The target is uL29, a small protein of the large subunit of the bacterial ribosome. The site lies toward its N-terminus, where short helices and a connecting loop present both acidic and hydrophobic side chains, with the C-terminal tail nearby.

Target sequence: MRLDEIRAQDDADLEVVLQNSRRQLFEFRLKSATGENESPHHARQLRRTIARILTVLSERNQGIRGERPHVSE

Starting antibody Fv: VH: EVQLVQSGAEVKKPGESLKISCKGSGYTPRSPFIGWVRQMPGKGLEWMGVIHIFLPFIRYSPSFQGQVTISADKSISTAYLQWSSLKASDTAMYYCARKRRTGSERGSYHYHWVWGKGTTVTVSS VL: QSVLTQPPSASGTPGQRVTISCSGSSSIFEGNTLYWYQQLPGTAPKLFIYRTNERASGVPDRFSGSKSGTSASLAISGLRSEDEADYYCAAFDNLAMEAVFGTGTKVTVL

In silico complex, binder last:
């Protein structure tokens, strides 16, 4: 996933993906702790997705690089 | 403007596999979600699930979890709905829809879904 | 899955006002906007009302929507024969990425 494609999305859509990615990563960690095997590739993909979304959202809050989509409300 | 083009009608037998498609024209990363809706003959509308074309995000309605597979190919802006083994009860119209943000001069925004025309799937012996 | 309940049918003569109710749990109605779709036989649903009470482009002003508590209503004033269709309310939870559809109401023009 290119960072440009993430930057095109509004905060609400990114938050939906962020919350879901965090939940899946928590479930992966829980399964690993109980000895259930999970794909480490999927966990790396989730971490990368989370990091990229957080970077874009952080940039928007600080006014750096990211153009803020219109704020909902 | 966003238009959705769904694949053509399907006539299948029980036990066969099927993959139907929903291609978005006028692609924009600002509208990355594609949802699927089933309508059985003479019945109401049922939300099946949703996929993000670009990011690893799929959500299934509980009634459809494990019953179908939703997937996408971002290179051609296409979402898919797939069955590994069709049942007669899968006979229905299947709509895809793309989420769009709409605005108001009052400063309020909401989302609505722009619908495809549907794909008829008939599963009979 | 949560459900929005509608009467299965409603009817009126041409020129009358018909009201369709849509009820559900408080969790569906709090924080979510309501939508109304018209579905003519053999066609995809068409958005008629969004944001609870706003008409979509091209929708006649005889269609109006409202919400109070855990109930929403679609009203058709000046009923016409072309209004004979199925009508669905819907709510969309953008955070959960889920739609909840009403059970549907068949409107018959007598």
């Amino acid at each position: 996933m290119r960072l440009d494609e993430i930057r095109a999305q509004d905060d609400a859509d990114l938050e939906v993906v962020l919350q879901n990615s965090r939940r899946q990563l928590f479930e992966f960690r829980l399964k690993s702790a109980t000895g259930e095997n999970e794909s480490p590739h999927h966990a790396r993909q989730l971490r990368r997705t989370i990091a990229r979304i957080l970077t874009v959202l952080s940039e928007r809050n600080q006014g750096i690089r990211g153009e803020r989509p219109h704020v909902s409300e | 403007e966003v238009q959705l083009v769904q694949s053509g009608a399907e006539v299948k037998k029980p036990g066969e596999s099927l993959k139907i498609s929903c291609k978005g024209s006028g692609y924009t990363p600002r509208s990355p979600f594609i949802g699927w809706v089933r309508q059985m003959p003479g019945k109401g509308l049922e939300w099946m699930g949703v996929i993000h074309i670009f990011l690893p995000f799929i959500r299934y309605s509980p009634s459809f979890q494990g019953q179908v597979t939703i997937s996408a190919d971002k290179s051609i802006s296409t979402a898919y709905l797939q069955w590994s083994s069709l049942k007669a009860s899968d006979t229905a119209m299947y709509y895809c829809a793309r989420k769009r943000r709409t605005g108001s001069e009052r400063g309020s925004y909401h989302y609505h879904w722009v619908w495809g025309k549907g794909t008829t799937v008939t599963v009979s012996s | 899955q949560s459900v929005l309940t509608q009467p299965p049918s409603a009817s009126g003569t041409p020129g009358q006002r018909v009201t369709i109710s849509c009820s559900g749990s408080s969790s569906i109605f709090e924080g979510n906007t309501l939508y109304w779709y018209q579905q003519l036989p053999g066609t995809a649903p068409k958005l008629f009302i969004y944001r609870t009470n706003e008409r979509a482009s091209g929708v006649p002003d005889r269609f109006s929507g409202s919400k109070s508590g855990t109930s929403a209503s679609l009203a058709i004033s000046g009923l016409r024969s072309e209004d004979e269709a199925d009508y669905y309310c819907a709510a969309f939870d953008n955070l959960a990425m889920e739609a909840v559809f009403g059970t549907g109401t068949k409107v018959t023009v007598l």

Every structure here is a model, and each effect on binding comes from a calculation rather than an experiment. Numbering runs sequentially along each chain, not by an antibody scheme. Antibody residues are marked heavy or light, and unmarked residues belong to the target. Each candidate is compared with the parent sequence, the best design up to that point.

## Candidate 1

Heavy H52L and heavy R59H both alter CDR-H2. The original histidine hydrogen-bonds to Q9 and rests against V17, while the arginine sits near the like charge of R23. Computed binding goes down, and the antibody can no longer be placed reliably. Any relief of charge repulsion is apparently outweighed, though the cost cannot be assigned to either edit.

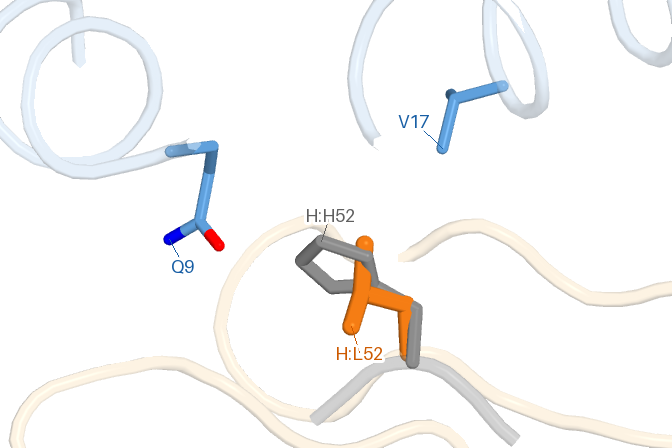
Heavy H52L beside Q9 and V17, with the old side chain gray, the new one orange and target residues blue. Only one of the repeated predictions is pictured each time, with dashes for its possible hydrogen bonds; the text follows the consensus of the predictions, so the two can differ.

## Candidate 2

Heavy Y27W enlarges a CDR-H1 aromatic that only grazes E5. The candidate ranks about the same, and the parent sequence stays. Tryptophan finds no lasting partner, so its extra surface probably goes unused, although heavy Y109 now meets D10.

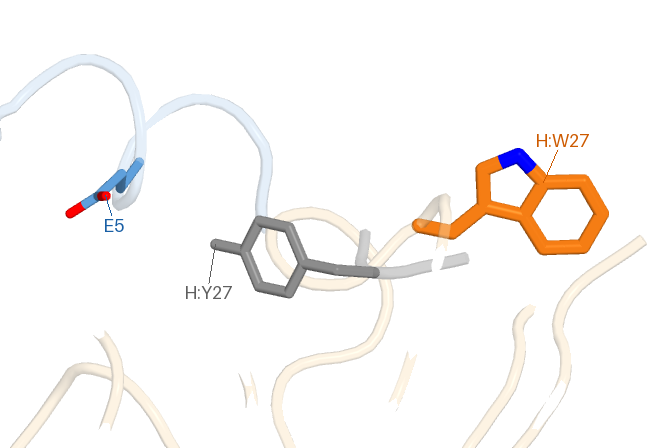
Heavy Y27W near E5.

## Candidate 3

In CDR-H3, heavy R101I replaces an arginine that forms a salt bridge with D10 and a hydrogen bond to the H70 backbone. It comes with heavy S108N, at a position without stable contact. The predicted effect is negative, and the binding mode becomes uncertain. The likelier cause is isoleucine, which offers no polar group to the acidic D10.

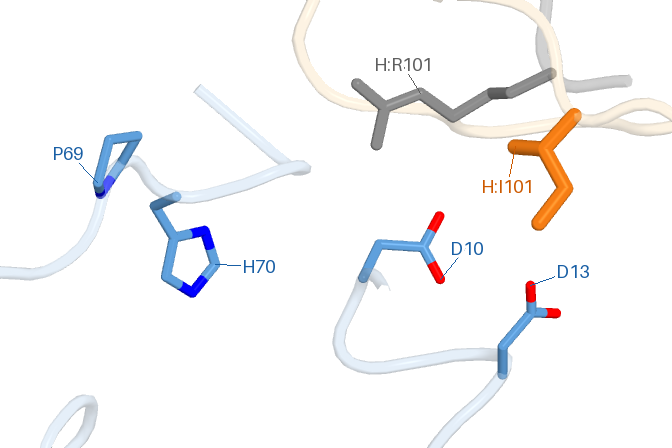
Heavy R101I with D10, D13, P69 and H70.

## Candidate 4

Heavy R30Y and heavy F33K change CDR-H1, where the arginine brushes A8 and D13 and the phenylalanine lies against D13. This pair ranks worse and yields no dependable model of the complex. Lysine might seem a natural partner for aspartate, but the ring's shape and packing may matter more here than charge.

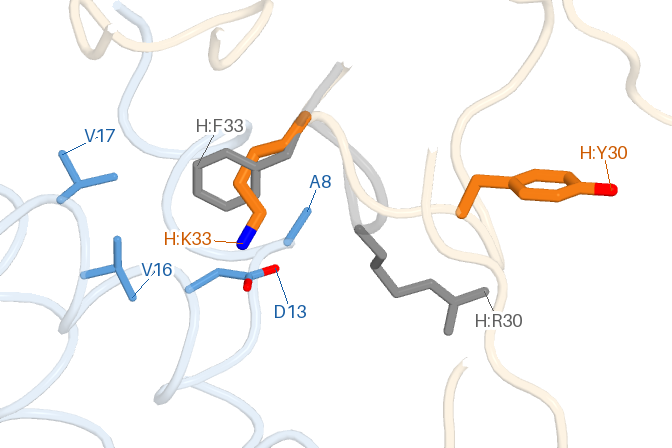
Heavy F33K and R30Y, laid onto the earlier pose, with A8, D13, V16 and V17.

## Candidate 5

Heavy P32I replaces a CDR-H1 proline touching Q9, and heavy F57E replaces a CDR-H2 ring covering V16, V17 and N20. Computed binding falls, with no well-defined placement. Putting a carboxylate against two valines is plausibly costly, though losing the proline could also disturb its loop.

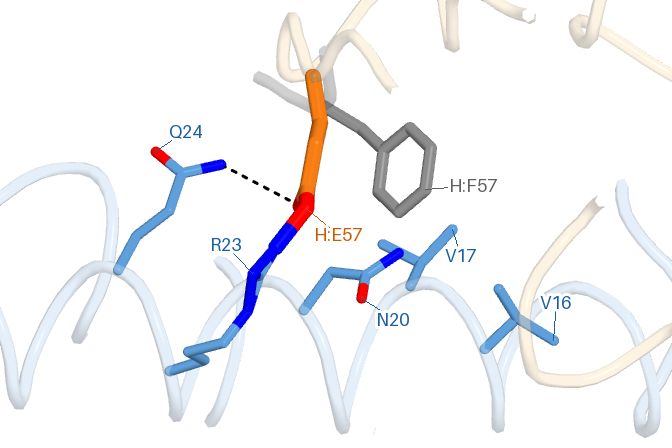
Heavy F57E facing V16, V17, N20, R23 and Q24.

## Candidate 6

Heavy H52M changes the histidine that contacts Q9 and V17, while light L95F changes a CDR-L3 leucine in faint contact with V16 and Q19. The predicted effect is neutral. Methionine leans on Q9 and phenylalanine skims R23, while the contacts of heavy P29 with A8 and heavy L55 with I6 disappear. The histidine's bond to Q9 thus seems dispensable in this setting.

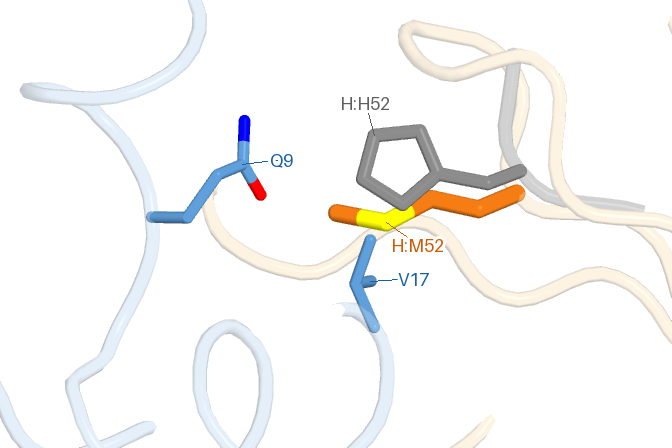
Heavy H52M beside Q9 and V17.

## Candidate 7

Heavy Y109R replaces a CDR-H3 tyrosine that just reaches V71, and light L95V shortens the leucine near V16 and Q19. Computed binding is essentially unchanged, although the antibody shifts on the target. Arginine holds no contact and valine only brushes V16, suggesting that both positions are peripheral in this design.

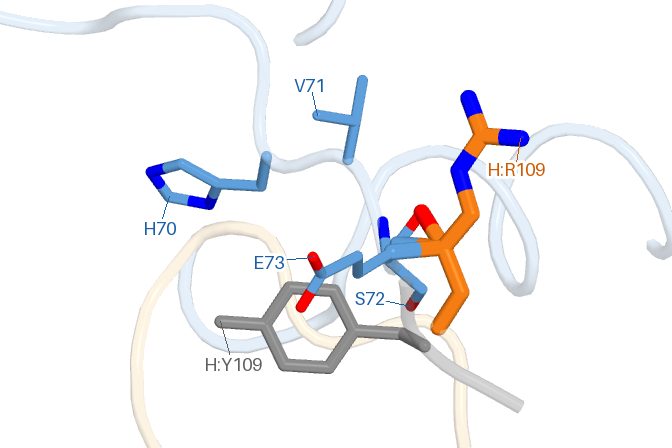
Heavy Y109R near the tail residues H70 to E73.

## Candidate 8

Heavy R30T shortens the arginine that grazes A8 and D13, and heavy F54V shrinks a CDR-H2 ring resting on M1. Computed binding goes up, and this becomes the parent sequence.

Threonine now sits against V71 and valine against Q9. Heavy S31 and heavy H52 both gain hydrogen bonds to D13. The histidine gives up its bond to Q9, which it still touches, and its contact with V17, while heavy P29 leaves A8. The smaller side chains may let the loops settle around D13, but the credit belongs to the pair.

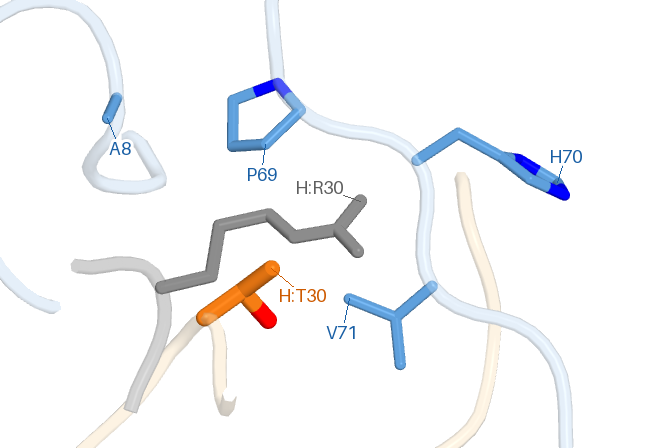
Heavy R30T with A8, P69, H70 and V71.

## Candidate 9

Heavy G103L adds a side chain at a CDR-H3 position with no persistent target contact. The ranking holds level, and the edit is not kept. Leucine makes no contact either, presumably because the target is out of reach.

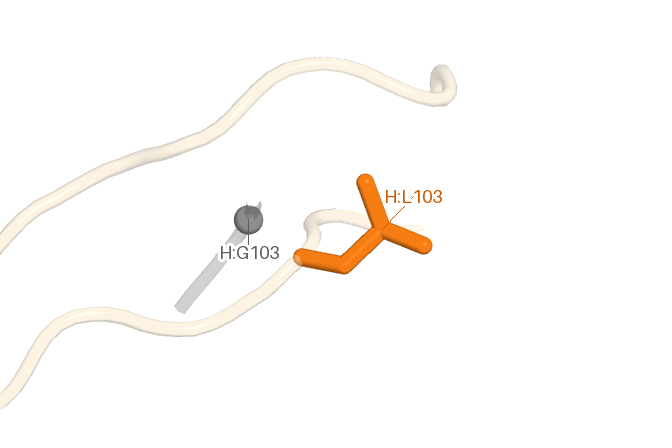
Heavy G103L, with the old binder laid onto the new pose and no target residue close enough to draw.

## Candidate 10

Heavy S31R replaces the serine bonded to D13, alongside heavy I58V at a noncontacting CDR-H2 position. The candidate ranks worse. Arginine only skims D10 and D13, heavy H52 switches its hydrogen bond from D13 to Q9, and heavy L55 loses contact with L14. Despite its complementary charge, arginine is probably too long for the spot the serine hydroxyl fills.

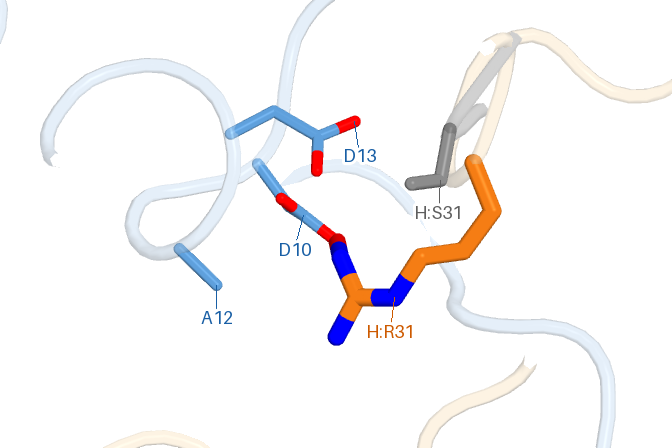
Heavy S31R near D10, A12 and D13.

## Candidate 11

Heavy S104K and heavy Y109H alter CDR-H3 residues that have no regular contact in the parent sequence. There is no appreciable predicted effect, so neither is retained. Both new side chains stay clear of the target, which likely explains the result, and an added bond from heavy H52 to Q9 brings no evident benefit.

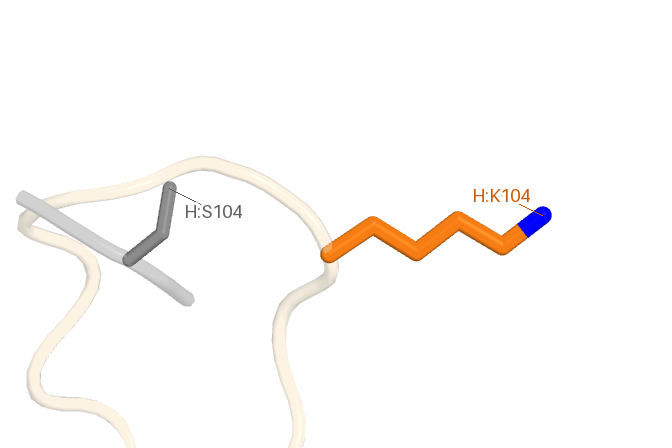
Heavy S104K, with the old binder laid onto the new pose and no target residue within drawing range.

## Candidate 12

Heavy F33Y adds a hydroxyl to the ring that now lies against D13 and V16, and heavy I58L changes a residue that does not engage the target. Computed binding drops sharply, and no trustworthy pose remains. The ring may occupy a space too tight for a hydroxyl, though an indirect effect of the leucine is possible.

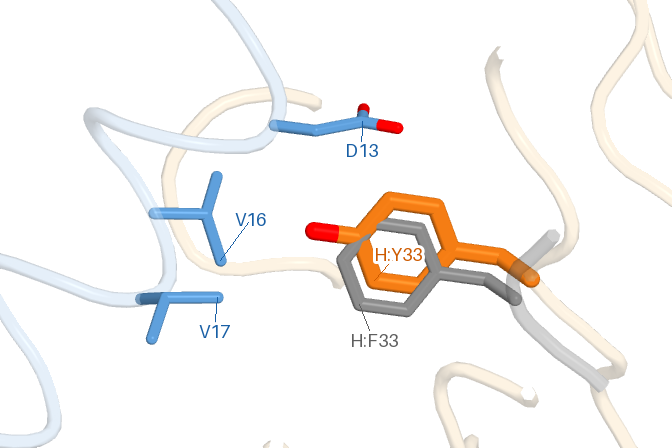
Heavy F33Y with D13, V16 and V17.

## Candidate 13

Heavy T30Y enlarges the threonine touching V71, and heavy F33P removes the ring from D13 and V16. The predicted effect is negative.

In a shifted pose, tyrosine contacts A8, D10 and P69 and hydrogen-bonds to D10, while proline keeps only D13. New bonds join heavy Y27 to R2, and heavy H52 and the heavy P29 backbone to Q9. However, heavy S31 and heavy H52 lose their bonds to D13, and heavy V54 leaves Q9. The new contacts apparently cannot make up for a looser hold on D13 and V16.

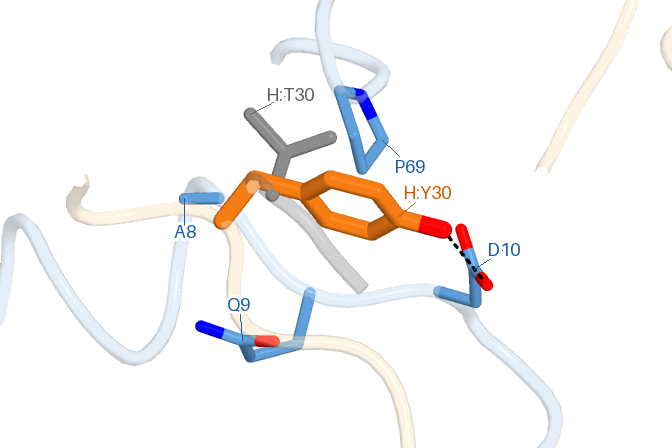
Heavy T30Y with A8, Q9, D10 and P69, the old binder laid onto the new pose.

## Candidate 14

Heavy P32N replaces a proline that now only lightly touches Q9 and D13. It ranks better and is carried into the parent sequence. Asparagine hydrogen-bonds to Q9, and its backbone bonds to D13. Proline has neither a polar side chain nor a backbone NH, so the gain from this single edit probably comes from supplying both.

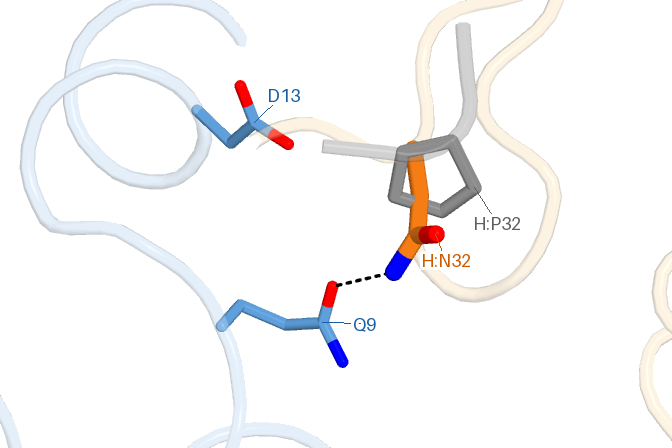
Heavy P32N beside Q9 and D13.

## Candidate 15

Heavy F33Y again modifies the ring on D13 and V16, this time with heavy R106Q at a CDR-H3 position lacking stable contact. The candidate ranks far worse, and its placement is unreliable. Two large losses with different noncontacting companions point to the tyrosine, although it is never tested alone.

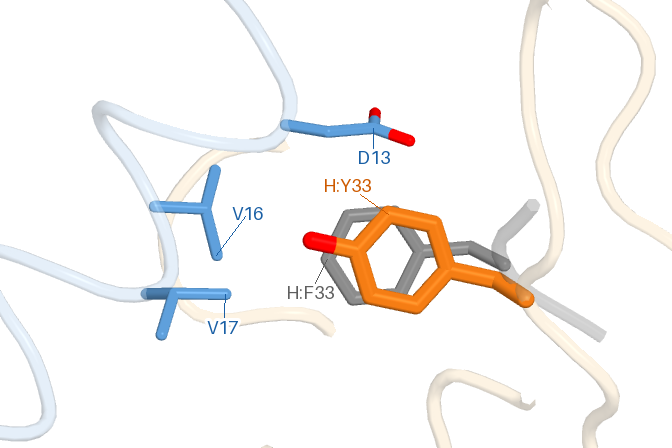
Heavy F33Y against D13, V16 and V17.

## Candidate 16

Heavy S31K replaces the serine bonded to D13, and heavy R106K swaps one basic residue for another away from the contacts. Computed binding goes down.

Heavy K31 bonds to Q9 only through its backbone, and heavy K106 engages nothing. Heavy N32 loses its bonds to Q9 and D13, and heavy H52 again turns from D13 to Q9. A salt bridge from heavy K99 to D13 and a contact between heavy V54 and E5 do not compensate. As with arginine, a long side chain at heavy 31 seems to disrupt the network around D13.

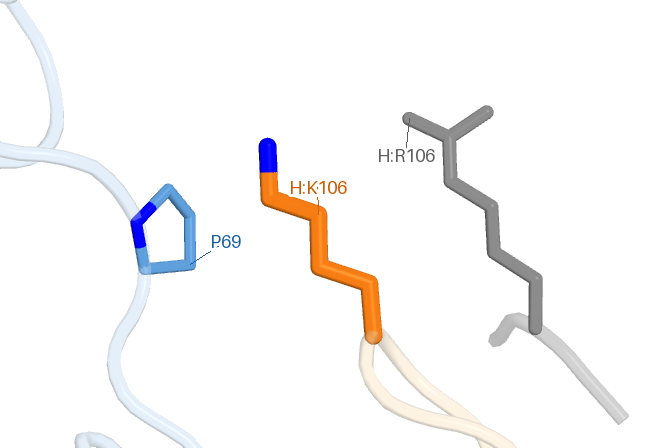
Heavy R106K near P69, with the old binder laid onto the new pose.

## Candidate 17

Heavy G107A and heavy Y109H change CDR-H3 positions that have no settled target partner. The candidate ranks level with the parent sequence, which stands. Neither replacement gains a contact, consistent with this stretch contributing little in this pose.

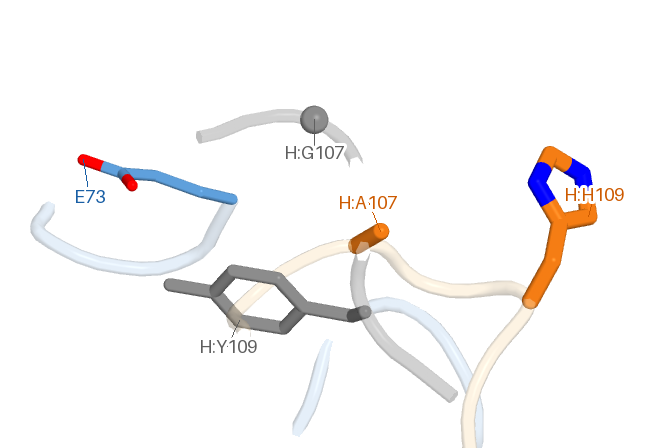
Heavy Y109H and G107A near E73, with the old binder laid onto the new pose.

## Candidate 18

Heavy R101N replaces the arginine salt-bridged to D10, and light E98D shortens a CDR-L3 residue with no sustained contact. The predicted effect is positive, and both edits are kept.

Asparagine hydrogen-bonds to D10 and D13 and touches A12, which heavy Y111 releases. Heavy K99 gains a salt bridge to D13, and the heavy T28 backbone bonds to S72. Light D98 still makes no contact, so the asparagine is the likelier, though unproven, contributor. Its short amide appears to fit between the aspartates while keeping the polarity that isoleucine lacks.

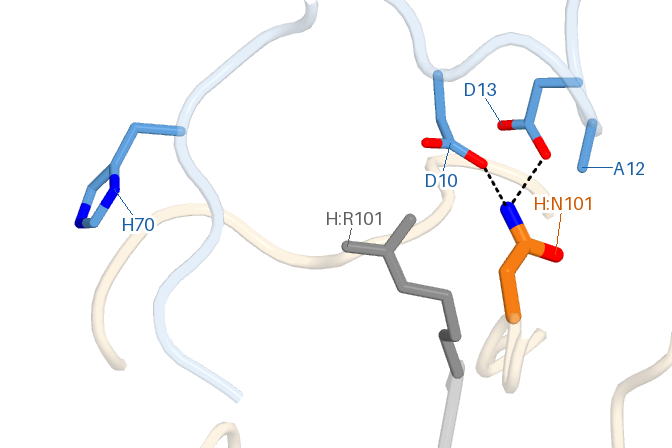
Heavy R101N with D10, A12, D13 and H70.

## The resulting design

Candidate 18 is the best overall, carrying heavy R30T, P32N, F54V and R101N with light E98D. It ranks far better than the start, and its predicted interface is confident.

Final sequence: VH: EVQLVQSGAEVKKPGESLKISCKGSGYTPTSNFIGWVRQMPGKGLEWMGVIHIVLPFIRYSPSFQGQVTISADKSISTAYLQWSSLKASDTAMYYCARKRNTGSERGSYHYHWVWGKGTTVTVSS VL: QSVLTQPPSASGTPGQRVTISCSGSSSIFEGNTLYWYQQLPGTAPKLFIYRTNERASGVPDRFSGSKSGTSASLAISGLRSEDEADYYCAAFDNLAMDAVFGTGTKVTVL

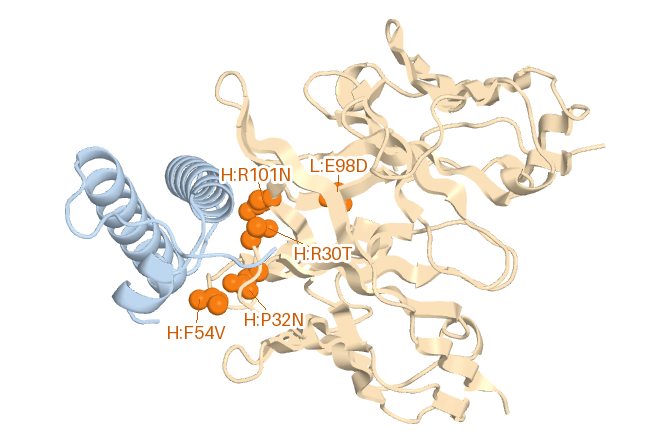
The final complex, with the target pale blue, the binder pale orange and side chains that differ from the start as orange spheres.

## What the target asks of a binder

The predictions favor compact hydrogen-bond donors around D13. Heavy S31, H52 and N101 and the backbone of heavy N32 converge there, with heavy K99 supplying a positive charge. The two asparagines also reach Q9 and D10.

Beside this polar center, the models favor hydrophobic cover: heavy F33 on D13 and V16, heavy F57 on V16, V17 and N20, and heavy L55 across M1, I6, Q9, L14 and V17. Small side chains at heavy 30 and 54 are favored as a pair. At the edges, heavy T28 and T30 hold the tail from V71 to E73, heavy R98 pairs with E73, and heavy K74 pairs with E5. The light chain adds only modest contact with V16 and Q19.

On evidence from paired edits, the predictions argue against long basic residues at heavy 31, a carboxylate at heavy 57, isoleucine at heavy 101, and replacing heavy F33, especially with tyrosine. Changes from heavy 103 to 109 show no predicted gain. Near this acidic patch, a close hydrogen-bonding fit appears to count for more than added positive charge.